# Side-chain chemistry at a minibinder interface with GNAT10

A surface that mixes exposed aromatic rings with charged side chains asks a binder to bury nonpolar atoms without stranding charges away from water. The site considered here, on the chloroplastic GCN5-related N-acetyltransferase 10 (GNAT10) of Arabidopsis thaliana, poses this problem to a helical minibinder of 86 residues.

Target sequence: CASTESLTSLTQNNAAEIELKYLVSQHGWDVRRLNRDDEDEIRRVSLVQAEAFHIPLALFDDFFFMFFQAEVLSALLYKLKNSPPDRYACLVAEQTSETETLSSSSVVGVVDVTAQTESSVLRYFPGVEEYLYVSGLAVSKSQRRKKMASTLLKACDVLCYLWGFKLLALRAYEDDAAARNLYSNAGYSVVETDPLWTSTWIGRKRRVLMSKRFS

Starting binder: DPEARELAWEALELFSEGEFEEALEILDEAIKINPENAKAYLRKGLVLALMGRHDEAVRAFERAVEVAPTDPLAKLALEIAKEALE

Modelled complex:
Amino acid sequence: CASTESLTSLTQNNAAEIELKYLVSQHGWDVRRLNRDDEDEIRRVSLVQAEAFHIPLALFDDFFFMFFQAEVLSALLYKLKNSPPDRYACLVAEQTSETETLSSSSVVGVVDVTAQTESSVLRYFPGVEEYLYVSGLAVSKSQRRKKMASTLLKACDVLCYLWGFKLLALRAYEDDAAARNLYSNAGYSVVETDPLWTSTWIGRKRRVLMSKRFS
Amino acid sequence: DPEARELAWEALELFSEGEFEEALEILDEAIKINPENAKAYLRKGLVLALMGRHDEAVRAFERAVEVAPTDPLAKLALEIAKEALE
């Protein structure tokens, strides 16, 4: 009842604020920028990132996980402090709530988007001087949902448009079919490389560059 | 803070994304440029421990303690890594 009139009023009075706050709302997920002034949220994001990449150890796992999370938090704080707000964003996903909840927030998915000029990417896109790099896509283990990840990737598209970029890029492990299918379904295409350049991906775990172009 | 700082930042980003083998490569480059970089040895030891490569982690943490003998994190990490190796 109140939600209908409240939604209309919020839309009229706060349309710019709502558009700035939530980049994408779909499939039960809201995606927005991390609130850099909210220390608890920053710590929660670092936990989501650390949990996504943690390989549990048989002994002393608590120490090494805490150490890993501290380094992840340090990386996040460094990026927030040293990056202009239109060249770096940490995007966070939370479940759409129809009622207010104190636990708000529950941030359960994250992705980083960073403006870059690396020649390892630009050499494949003549005329492009910079691009947005998508990295660190991580969802909480209790919320491993393909729809959440796709919503985060859609928010990257919105940010690319809002910041005026024409190219999104990311890397996926060559042998990770699930990730490659996720990105392909989000409109990313593999950037082919000459087989003679196998020395450019020497190593056991090769990655492929994927990109999404906008006109 | 020139080239070594750039590498440390790059390694930290890879580290935060779970790209452990690539992070190790970058950390080794940072160490080559500045062998007194205690943080690089600490991060290397952490990555190796997370990968289950405990004997290599101990050696990296030993180097961190040698470079920064008053760093309590380096000492604690070394002690814990040695117990995990045993």
């Amino acid at each position: 009842c109140a939600s209908t009139e409240s939604l209309t009023s919020l839309t009229q009075n706060n349309a710019a604020e709502i558009e700035l706050k939530y980049l994408v709302s779909q499939h039960g997920w809201d995606v927005r920028r991390l609130n850099r002034d909210d220390e608890d949220e920053i710590r929660r994001v670092s936990l989501v990132q650390a949990e996504a990449f943690h390989i549990p150890l048989a002994l002393f796992d608590d120490f090494f996980f805490m150490f890993f999370q501290a380094e992840v938090l340090s990386a996040l704080l460094y990026k927030l402090k040293n990056s202009p707000p239109d060249r770096y964003a940490c995007l966070v996903a939370e479940q759409t709530s129809e009622t207010e909840t104190l636990s708000s927030s529950s941030v359960v998915g994250v992705v980083d988007v960073t403006a870059q000029t690396e020649s390892s990417v630009l050499r494949y896109f003549p005329g492009v001087e910079e691009y947005l790099y998508v990295s660190g896509l991580a969802v909480s283990k209790s919320q491993r949902r393909k729809k959440m990840a796709s919503t985060l990737l859609k928010a990257c598209d919105v940010l690319c448009y809002l910041w005026g970029f024409k190219l999104l890029a990311l890397r996926a492990y060559e042998d990770d079919a699930a990730a490659r299918n996720l990105y392909s379904n989000a409109g990313y295409s593999v950037v082919e490389t000459d087989p003679l350049w196998t020395s450019t991906w020497i190593g056991r775990k090769r990655r492929v560059l994927m990109s999404k172009r906008f006109s | 803070d020139p080239e070594a700082r750039e590498l440390a930042w790059e390694a930290l980003e890879l580290f935060s994304e779970g790209e452990f083998e690539e992070a190790l490569e970058i950390l080794d480059e940072a160490i080559k440029i500045n062998p007194e970089n205690a943080k690089a040895y600490l991060r290397k030891g952490l990555v190796l421990a997370l990968m289950g490569r405990h004997d290599e982690a101990v050696r990296a943490f030993e180097r961190a303690v040698e470079v920064a003998p008053t760093d309590p994190l380096a000492k604690l990490a070394l002690e814990i890594a040695k117990e995990a190796l045993e």

All structures and outcomes are computed rather than measured, with each effect drawn from a comparison of predicted interfaces. Every variant is made from, and compared with, the best design so far, called the parent.

Initially, binder helix 1 lies along the target stretch from E71 to K79, while helices 3 to 5 cover target F60, F63, F64, F67 and F68. Binder E19 and E22 pair with target R207.

## F15M and S16N

The predicted binding outlook for F15M with S16N is likely neutral. In helix 1, methionine keeps the phenylalanine's contact with target F68 and adds target E71. Serine rests against target V72, whereas asparagine only grazes target Q49, F53 and V72. The changes may be individually negligible or may cancel. The starting design remains the parent.

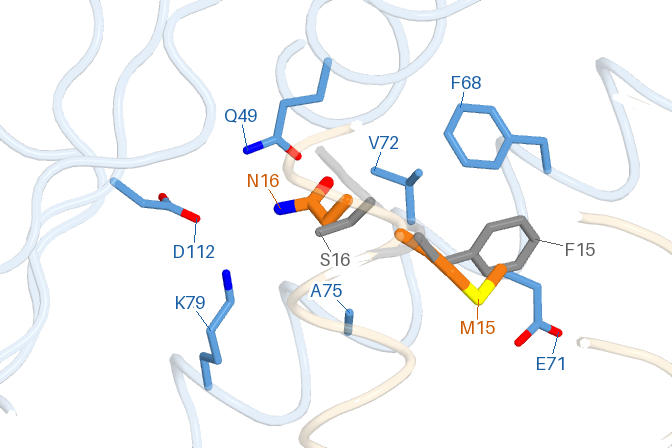
S16N and F15M near target F68, E71 and V72, with old side chains gray, new ones orange and target residues blue. Each close-up shows one of several predicted models, with close polar atoms joined by dashes; a bond that most other predictions lack is treated as absent in the text.

## L12R and A81Y

For L12R with A81Y, the model expects binding to fall. Binder L12 in helix 1 lies against target E71 and A75, and binder A81 in helix 5 just reaches target F64. The variant cannot be placed reliably, so its contacts offer no explanation. Added charge or bulk may be responsible, and neither change is kept.

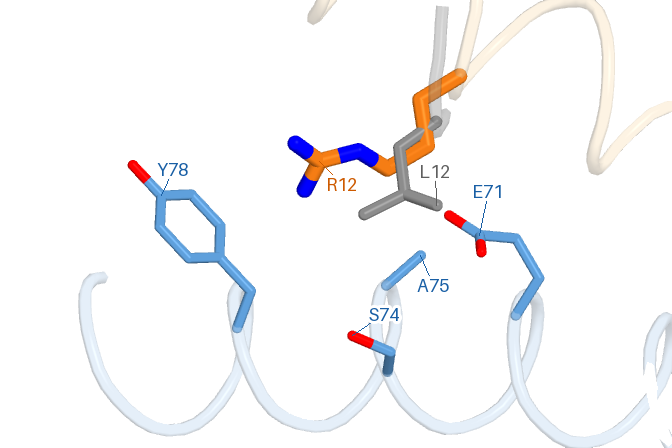
L12R beside target E71, S74, A75 and Y78.

## E13L

Applied to the parent, E13L is predicted to favor binding. Glutamate at this helix 1 position only brushes target K79, while leucine settles against target A75, Y78 and K79. A methyl group, a ring and the hydrocarbon stem of lysine plausibly suit a nonpolar partner, despite the nearby positive charge. Some packing is lost elsewhere, including that of binder A84 on target F60. L13 is carried forward.

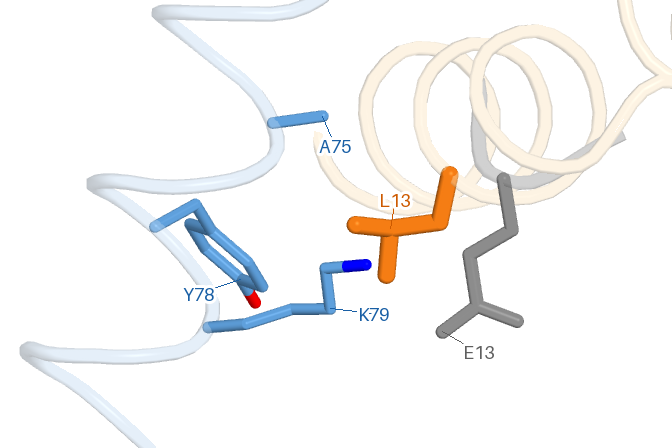
E13L beside target A75, Y78 and K79.

## F15M

The computed binding outlook for F15M alone is strongly positive. In this parent, binder F15 touches target F68 and E71. Methionine retains only the E71 contact, while binder A84 regains target F60. These contacts do not explain so large a gain, although a flexible side chain might let the helices seat better. The earlier neutral result could reflect either the accompanying S16N or the absence of L13. M15 joins the parent.

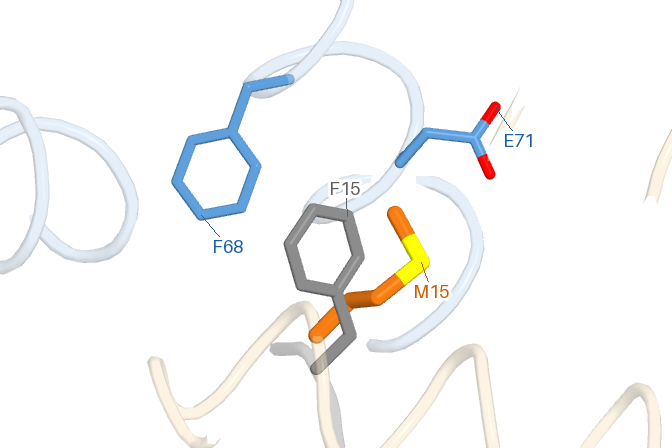
F15M beside target F68 and E71.

## L13E and L50M

For L13E with L50M, the model expects weaker binding. Binder position 13 gives up target A75 and Y78, keeping only K79. In helix 3, methionine at position 50 retains target F68 but loses F64. Both positions shed nonpolar contact, so neither can be blamed alone, and the parent stands.

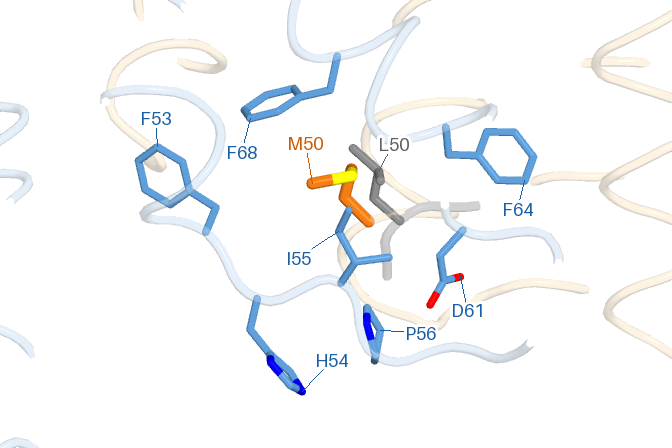
L50M among target residues including H54, F64 and F68.

## L13E and S16Q

Applied to the parent, L13E with S16Q is predicted to disfavor binding strongly. Binder E13 finds no stable partner, while Q16 touches target V72 as serine does. Nearby, binder L12 loses target S74 and A75, and binder M15 moves from target E71 to F68. This pattern suggests a wider disturbance of helix 1, and the variant is discarded.

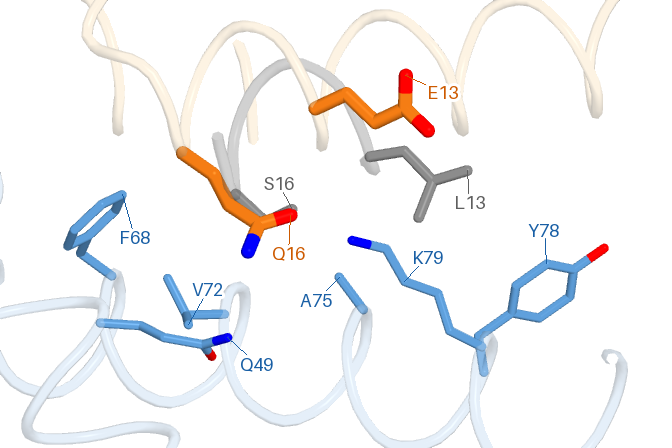
S16Q and L13E near target V72, A75, Y78 and K79.

## L13E and E22W

The modelled binding outlook for L13E with E22W is likely negative. Glutamate 13 again replaces leucine's packing with a glancing contact on target K79. In helix 2, position 22 trades a salt bridge with target R207 for tryptophan packing against target R204. Either loss could account for the decline, and the parent is unchanged.

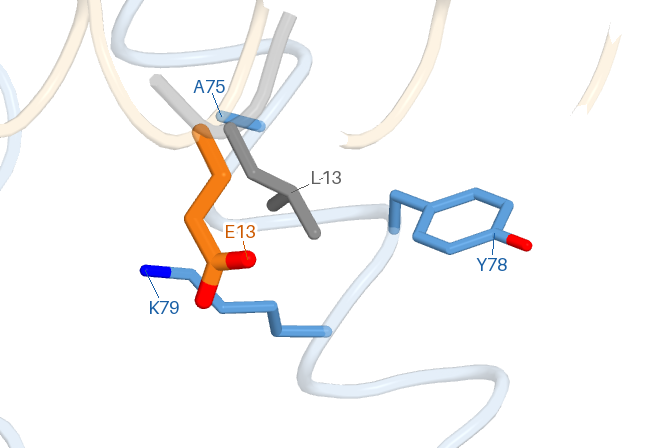
L13E beside target A75, Y78 and K79.

## L13E and S16L

For L13E with S16L, the model expects binding to fall sharply. Binder L16 reaches target F68 as well as V72, but binder E13 scarcely meets target K79, and the binder shifts on the site. Both large losses involving L13E also enlarge residue 16, which suggests limited room there, although no variant changes that position alone. The parent is retained.

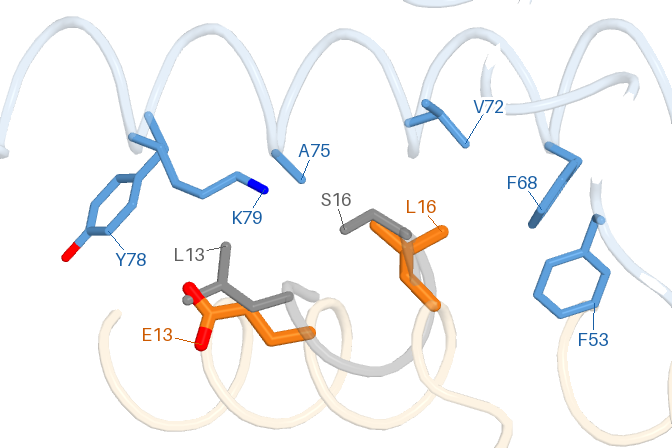
S16L and L13E near target F68, V72, A75, Y78 and K79.

## E21W and L76Y

Applied to the parent, E21W with L76Y is expected to favor binding. In helix 2, glutamate 21 touches only target R204, whereas tryptophan spreads across target Y173, W201, G203 and R204. Binder L24 also gains target W201. In helix 5, tyrosine 76 meets target F63 just as leucine does. The broad indole ring, suited to aromatic and arginine neighbors, is the likelier contributor, but its effect is not isolated. Both changes are carried forward.

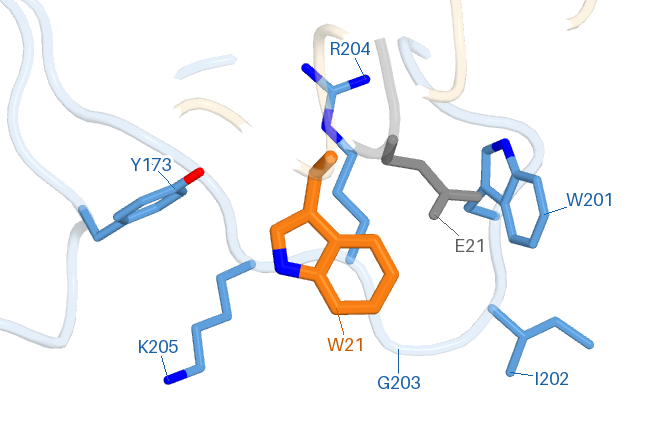
E21W beside target Y173, W201, G203 and R204.

## L13E and Y76L

The predicted binding outlook for L13E with Y76L is slightly negative. Binder position 13 exchanges packing on target A75 and K79 for a marginal touch of K79, and position 76 keeps target F63. Binder W9 picks up target A75 and K79, which may soften the loss. Neither reversion is kept.

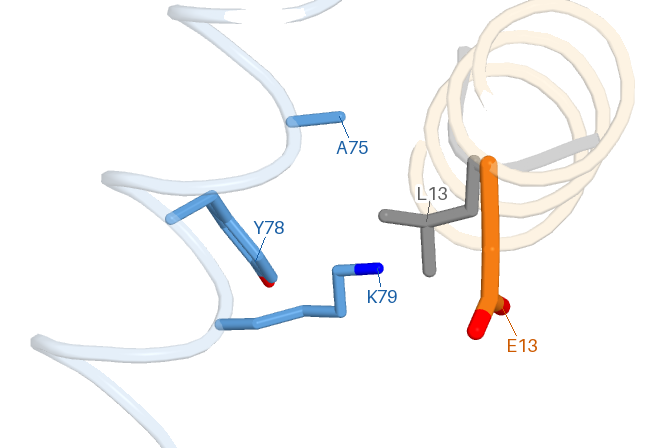
L13E with target A75, Y78 and K79.

## L13M, W21E and Y76L

For L13M, W21E and Y76L together, the model expects binding to fall. Methionine 13 preserves contact with target A75 and K79, and leucine 76 with target F63. Glutamate 21, however, holds none of the tryptophan's contacts, and binder E17 loses its polar links to target K79 and S135. This is consistent with an important role for binder W21, without proving it. The parent stands.

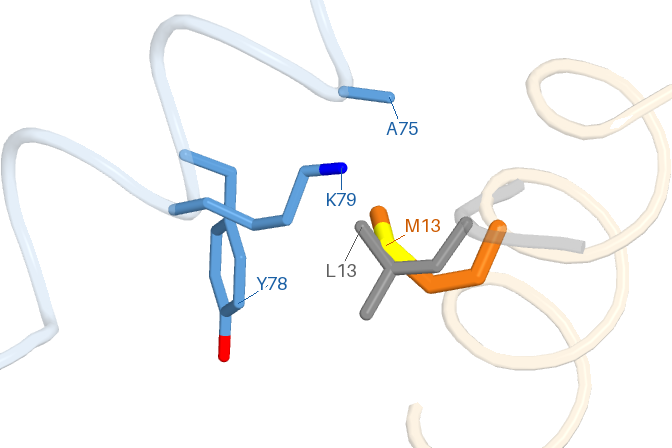
L13M beside target A75, Y78 and K79.

## E25Y

Applied to the parent, E25Y is predicted to disfavor binding. This helix 2 glutamate hydrogen-bonds to target S199, lies against target W201 and forms a salt bridge with target R204. Tyrosine makes no lasting contact, and binder E17 again loses target K79 and S135. The cost may lie in this wider rearrangement as well as in the local losses. E25 is retained.

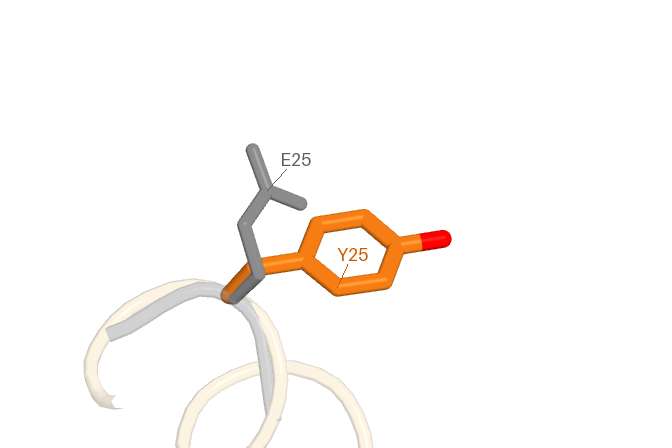
E25Y, with the old binder laid onto the new pose and no target residue near enough to be drawn.

## M15L, L50M and A84L

The computed binding outlook for M15L, L50M and A84L together is likely positive. Binder position 15 moves from target E71 to F68, and position 50 keeps target F68 while exchanging F64 for H54. In helix 5, alanine 84 touches only target F60, whereas leucine reaches target L57, L59, F60 and F64. Fuller coverage of this hydrophobic patch is a plausible explanation, although credit belongs to the set. All three changes enter the parent.

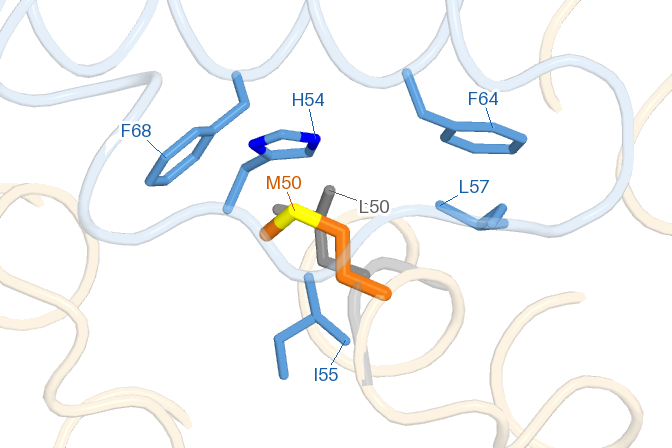
L50M near target H54, I55, L57, F64 and F68.

## E25F

For E25F, the model expects binding to hold. Phenylalanine loses the glutamate's links to target S199 and R204 and finds no steady replacement, while binder W21 moves from target Y173 and W201 to I202. The contacts do not explain this tolerance, which suggests that the lost salt bridge alone may not account for the E25Y result. The change is not adopted.

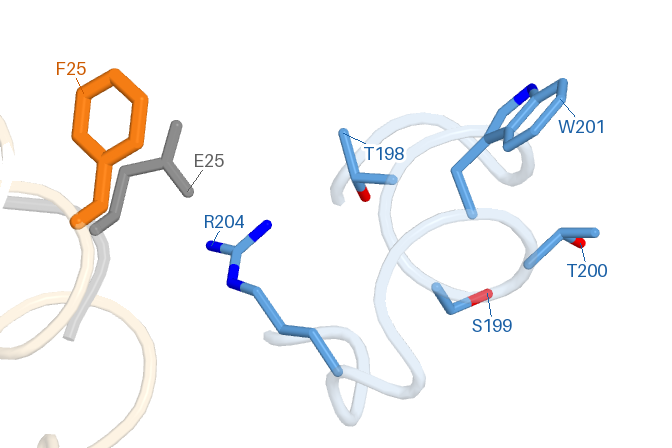
E25F near target S199, W201 and R204.

## What the predictions favor

The best design is the variant that introduces M15L, L50M and A84L. Relative to the start it carries E13L, F15L, E21W, L50M, L76Y and A84L. Its interface is modelled with confidence, and its predicted binding is far better.

Final binder: DPEARELAWEALLLLSEGEFWEALEILDEAIKINPENAKAYLRKGLVLAMMGRHDEAVRAFERAVEVAPTDPLAKYALEIAKELLE

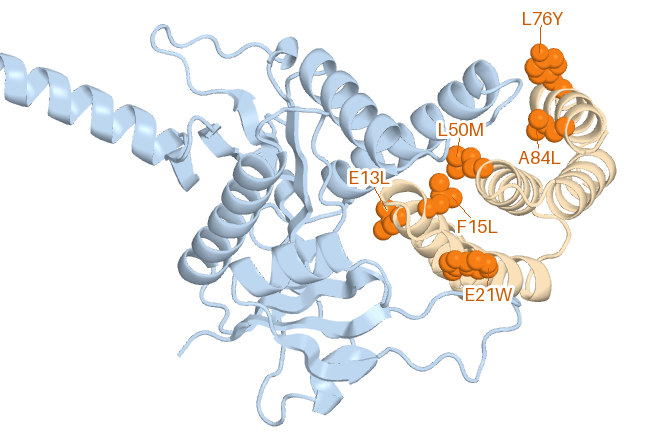
The final complex, with the target pale blue, the binder pale orange and side chains that differ from the start as orange spheres.

Along binder helix 1, the predictions favor leucine at position 13, beside the retained W9 and L12, against the target surface around A75, Y78 and K79. At position 15, methionine improves on phenylalanine once L13 is present, and leucine serves in the best combination. The target's phenylalanine patch is covered by largely nonpolar side chains, including binder L46, M50, Y76, I80 and L84.

On helix 2, the favored design sets a broad aromatic residue at position 21 against target Y173 and the W201 to R204 loop. Binder E19, E22 and E25 pair with the nearby target arginines, although E25 appears replaceable in at least one setting.

The predictions argue against glutamate at binder position 13 and show no benefit from tyrosine or phenylalanine at 25. On the weaker evidence of combined changes, they also discourage glutamine or leucine in place of the small S16, tryptophan at 22, and arginine at 12 together with tyrosine at 81.